# Changing a nanobody against a bacterial GTP cyclohydrolase 1 type 2 homolog

Target sequence: MANRDEILNYLNDLLNVTEFDDYCVNGMQVEGKEDVKKIVLGVSVSQRLFQQAIEKNADMILVHHGIFWKSDAQPFSLTGIFRERLALLLKNDINLLAYHLPLDAHPEFGNNAMIMKKLNIKPIKPVEIGFLGELKTKIKWDEFINQINEKIETESQVFHFGTEYVQKVLILSGGSSRYYFLTKENGADVFIGGDIKENIVRELEETNVNYINAWHYNTEKFGVQALVEIITKKFAVRCEFIDIPNPV

Starting nanobody, numbered sequentially along the chain: EVQLVESGGGLVQPGGSLRLSCAASGFDIDLRFTSWVRQAPGKGLEWIGRIGPSGSTNYNPSLKSLVTISRDNSKNTLYLQMNSLRAEDTATYYCATHTGIFWRRSELAYWGQGTTVTVSS

All structures and outcomes here are computed predictions, with no binding measured.

## Round 1: R32K, P53R, S54E and F102M

Q: What happens when R32K, P53R, S54E and F102M are made together?

A: The nanobody is predicted to bind far more weakly, so the starting design remains the current lead. Originally, R32 in CDR1 forms a salt bridge with target E185. In CDR2, P53 grazes target D21 and Y23, while S54 hydrogen-bonds to that aspartate. F102 in CDR3 nestles among target L101, E128, I129 and Y179. The variant cannot be placed reliably, and no single change can be blamed.

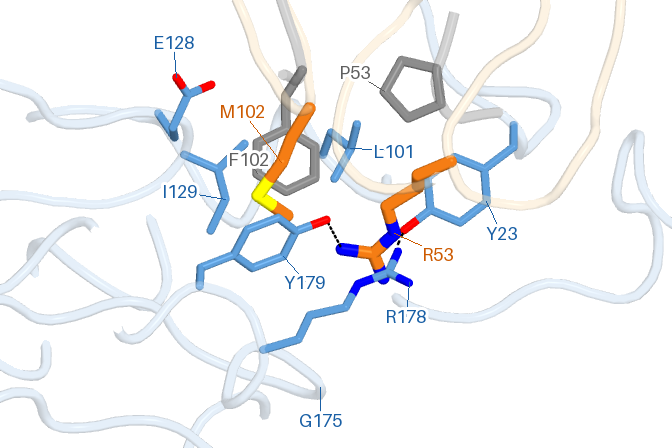
F102M and P53R are shown with target residues including Y23, I129 and Y179, with old side chains gray, new ones orange and the target blue. In every panel, a dashed line is a polar contact in that particular model; some don't hold up in repeat predictions, and the text doesn't count them.

## Round 2: R104Y

Q: How does R104Y in CDR3 affect the design?

A: Predicted binding is about the same, and the change is not kept. The arginine lies along target E19, F20 and D21 and hydrogen-bonds to the target backbone, but sits near the like charge of target K70. Tyrosine removes that charge and engages only target E19. The pose shifts, adding CDR1 contacts while breaking the backbone bond between binder F102 and target D21, so gains and losses may cancel.

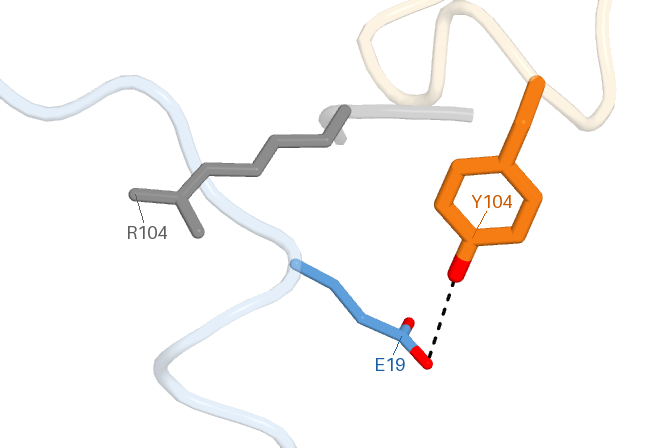
R104Y is shown beside target E19, with the old binder laid onto the new pose.

## Round 3: W103R

Q: What follows from W103R in CDR3?

A: This variant is expected to be a stronger binder and becomes the current lead. Tryptophan rests against target E19, F20, A105 and E128. Arginine keeps the F20 contact and a hydrogen bond to the E128 backbone, and adds a salt bridge with E19. Binder I101 also reaches target F181. A positive charge plausibly suits this acidic patch better than a large ring.

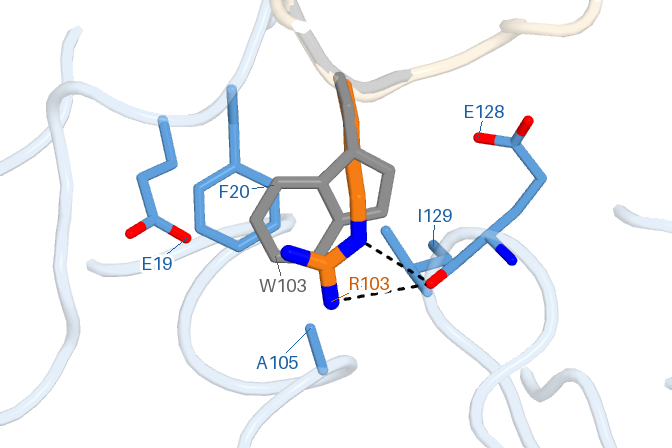
W103R is shown with target E19, F20, A105, E128 and I129.

## Round 4: G100N

Q: Does G100N in CDR3 make a difference?

A: The change is computed to be unfavorable and is dropped. Glycine and asparagine both only brush target E128. Elsewhere, binder L31 gains contact with target R178, and binder R32 loses contact with target F181. These small shifts do not clearly explain the result.

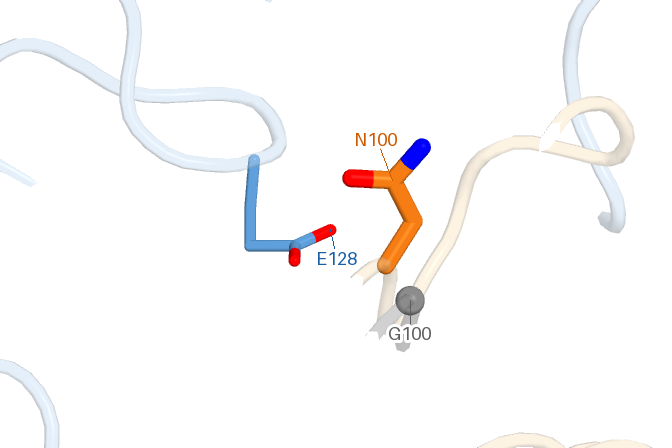
G100N is shown near target E128.

## Round 5: T99S

Q: How does the nanobody respond to T99S in CDR3?

A: It is predicted to bind far more weakly, and the current lead stands. Threonine hardly meets target E128, yet removing its methyl group leaves no dependable binding pose. An effect on loop shape is possible, but the contacts offer no explanation.

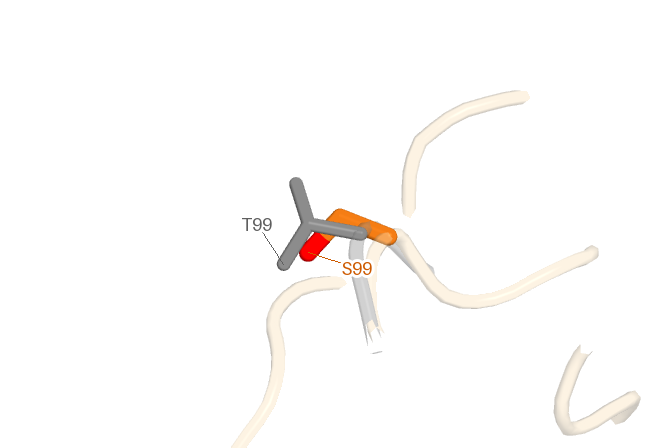
T99S is shown with no target residue close enough to draw.

## Round 6: D28P, G100S, I101S and R104Y

Q: What is the joint effect of D28P, G100S, I101S and R104Y?

A: The combination is predicted to bind more tightly, and all four changes enter the current lead. In CDR1, position 28 trades a salt bridge with target R178 for proline packing against target F181. In CDR3, position 100 still only skims target E128. S101 gives up isoleucine's packing against target E128, Y179, F181 and L182, but adds a side-chain hydrogen bond to E128. Y104 keeps arginine's backbone bond to target E19 and its packing along E19, F20 and D21.

Binder F27 also settles against target F181, so CDR1 may take over nonpolar contact as CDR3 becomes more polar. No change can be credited individually, and R104Y alone makes little difference in the starting design.

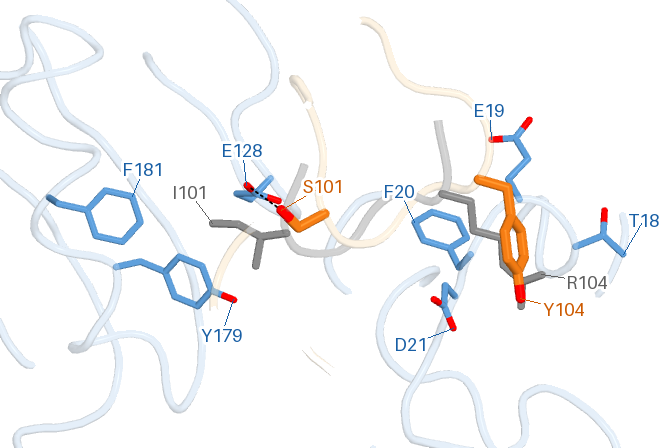
R104Y and I101S are shown with target residues including E19, F20, D21, E128 and F181.

## Round 7: T99K

Q: What does T99K do in CDR3?

A: The change is computed to be roughly neutral and is not adopted. Like threonine, lysine makes only glancing contact with target E128 and forms no salt bridge. Packing is lost between binder R32 and target F181, and between binder F102 and target E128, at little apparent cost. In this design, position 99 does not strictly need threonine.

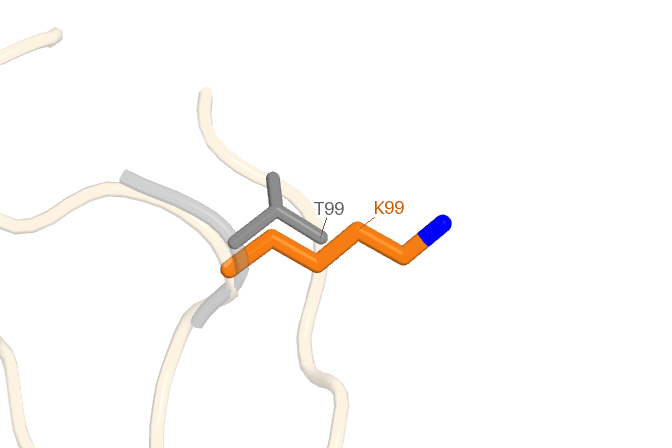
T99K is shown without target residues, as none lies near enough.

## Round 8: S100I

Q: How does S100I in CDR3 compare with the current lead?

A: It is expected to bind about equally well, so serine stays. Neither side chain does more than graze target E128. Binder S101 loses its side-chain hydrogen bond to that glutamate, and the same packing disappears as in round 7. Since isoleucine is tolerated here, bulk alone is an unlikely explanation for the G100N result.

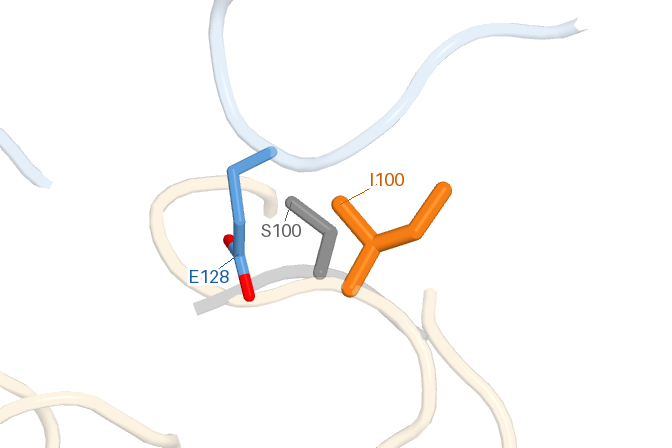
S100I is shown next to target E128.

## Round 9: P28D, S101I, R103W and Y104R

Q: What comes of P28D, S101I, R103W and Y104R, which restore starting residues?

A: The result is expected to be a far weaker binder and is set aside. In the current lead, P28 rests on target F181, S101 hydrogen-bonds to target E128, and R103 and Y104 hold target E19 and F20. With all four replaced, no reliable pose emerges. The variant differs from the start only by G100S, which suggests that this serine is no help by itself.

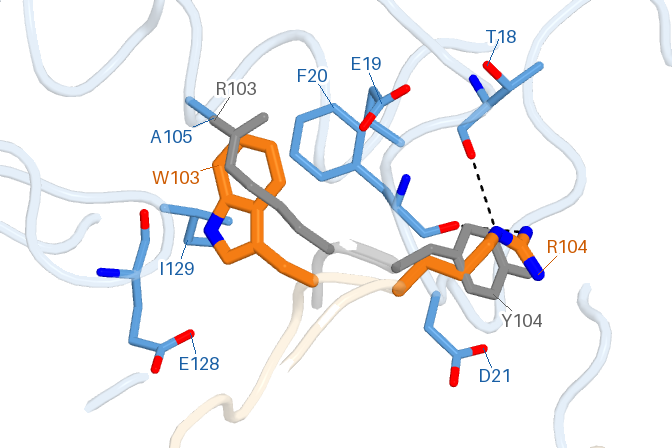
Y104R and R103W are shown with target residues including E19, F20, D21 and E128.

## Round 10: R32Y

Q: What is the effect of R32Y in CDR1?

A: It is computed to be strongly unfavorable, so arginine remains. R32 leans on target F181 and pairs with target E185, whereas the tyrosine variant has no trustworthy pose. The F181 contact is lost cheaply in rounds 7 and 8, making the missing salt bridge or a poorly fitting ring the likelier cause.

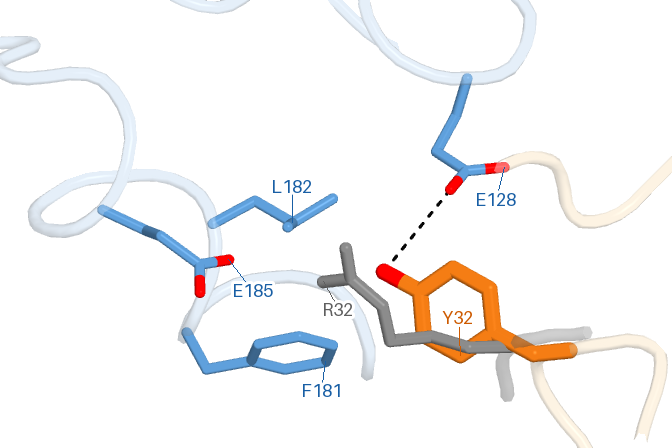
R32Y is shown with target E128, F181, L182 and E185.

## Round 11: R103N

Q: How does the design fare with R103N in CDR3?

A: It is predicted to bind more weakly, and the current lead is unchanged. Arginine forms a salt bridge with target E19 and lies against target F20, while the shorter, neutral asparagine scarcely reaches E19. Neighboring binder F102 also exchanges target Y23 and L101 for F20. Together with round 3, this suggests that reach and positive charge matter here.

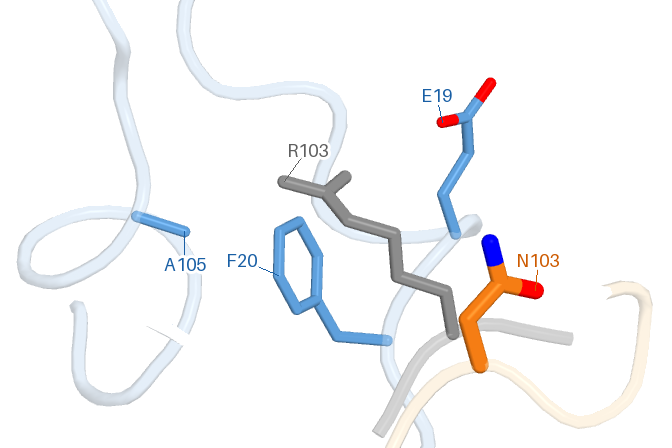
R103N is shown with target E19, F20 and A105.

## Round 12: D30Y

Q: What happens with D30Y in CDR1?

A: A much weaker binder is expected, and the change is discarded. Aspartate forms a salt bridge with target R178, but tyrosine finds no stable partner. A new hydrogen bond between binder Y104 and target D21 apparently cannot make up for the lost charge pair.

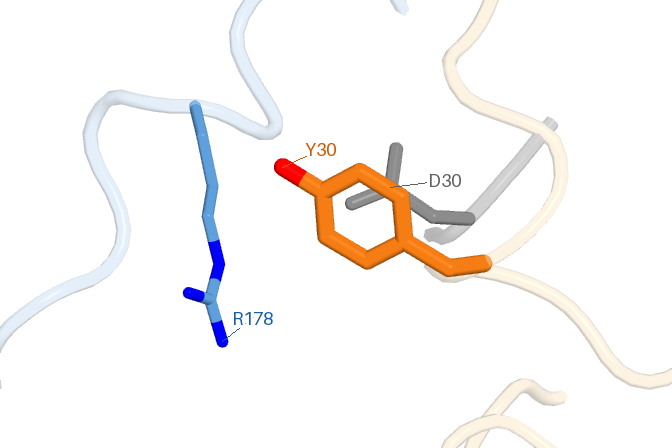
D30Y is shown beside target R178.

## Round 13: F33A

Q: Where does F33A in CDR1 leave the design?

A: It is predicted to bind far more tightly and becomes the current lead. Phenylalanine presses against target D21, a charged group poorly served by a nonpolar ring. Alanine makes no lasting target contact, but binder R50 in CDR2 now forms a salt bridge with that aspartate. Removing the ring probably makes room for this better partner.

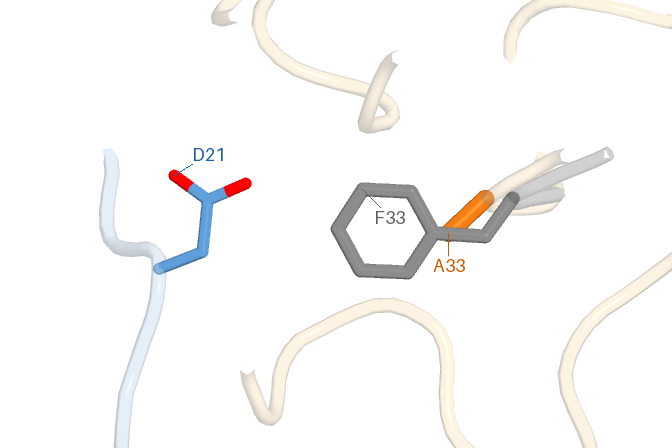
F33A is shown near target D21.

## Round 14: P28R

Q: Does P28R in CDR1 alter the prediction?

A: The change is computed to be unfavorable, so proline stays. Proline sits against target F181, whereas arginine loses that contact and only brushes target R178. Lost packing is a likely cause, perhaps compounded by bringing like charges together.

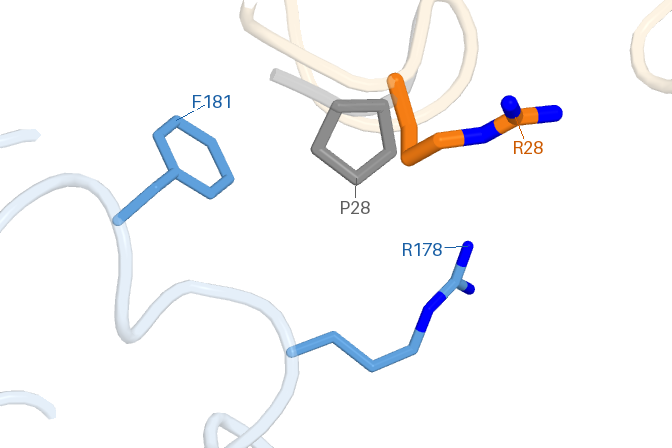
P28R is shown with target R178 and F181.

## Round 15: L31D

Q: What results from L31D in CDR1?

A: This variant is expected to be a far weaker binder and is not kept. Leucine lies against target R178, Y179 and F181. Aspartate keeps the backbone hydrogen bond to Y179 and gains a salt bridge with R178, but loses F181. Meanwhile, binder D30 loses its own bridge to target R178. The new charge pair seems merely to displace an existing one while sacrificing nonpolar packing.

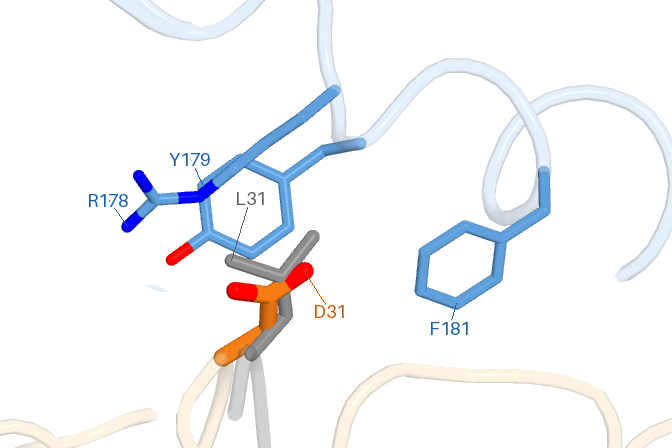
L31D is shown with target R178, Y179 and F181.

## The final design

The best design overall comes from round 13. It carries D28P, F33A, G100S, I101S, W103R and R104Y, has a confidently modelled interface, and is predicted to bind far more tightly than the start.

Final sequence: EVQLVESGGGLVQPGGSLRLSCAASGFPIDLRATSWVRQAPGKGLEWIGRIGPSGSTNYNPSLKSLVTISRDNSKNTLYLQMNSLRAEDTATYYCATHTSSFRYRSELAYWGQGTTVTVSS

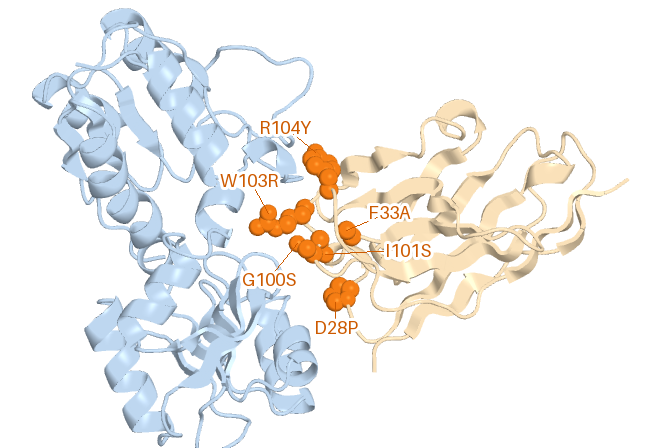
The whole final complex is shown with the target pale blue, the binder pale orange and side chains that differ from the start as orange spheres.

## What this target wants from a binder

The predictions favor complementary charges: binder R103 against target E19, binder R50 against target D21, binder R32 against target E185, and binder D30 against target R178. A small residue at binder position 33 appears to let R50 reach its partner.

They also favor nonpolar CDR1 side chains, namely F27, P28 and L31, around target F181. In the best design, binder F102 fits among target Y23, L101, I129 and Y179, while the backbones of binder F102 and Y104 bond to target D21 and E19, respectively. Binder S101 offers a hydroxyl to target E128. Neither binder position 101 nor 102 is changed alone, so their preferences are less certain.

The predictions disfavor tyrosine at binder positions 30 and 32, aspartate at 31, arginine at 28 and asparagine at 103. Serine at 99 and asparagine at 100 also fare poorly, so even positions that hardly touch the target deserve care.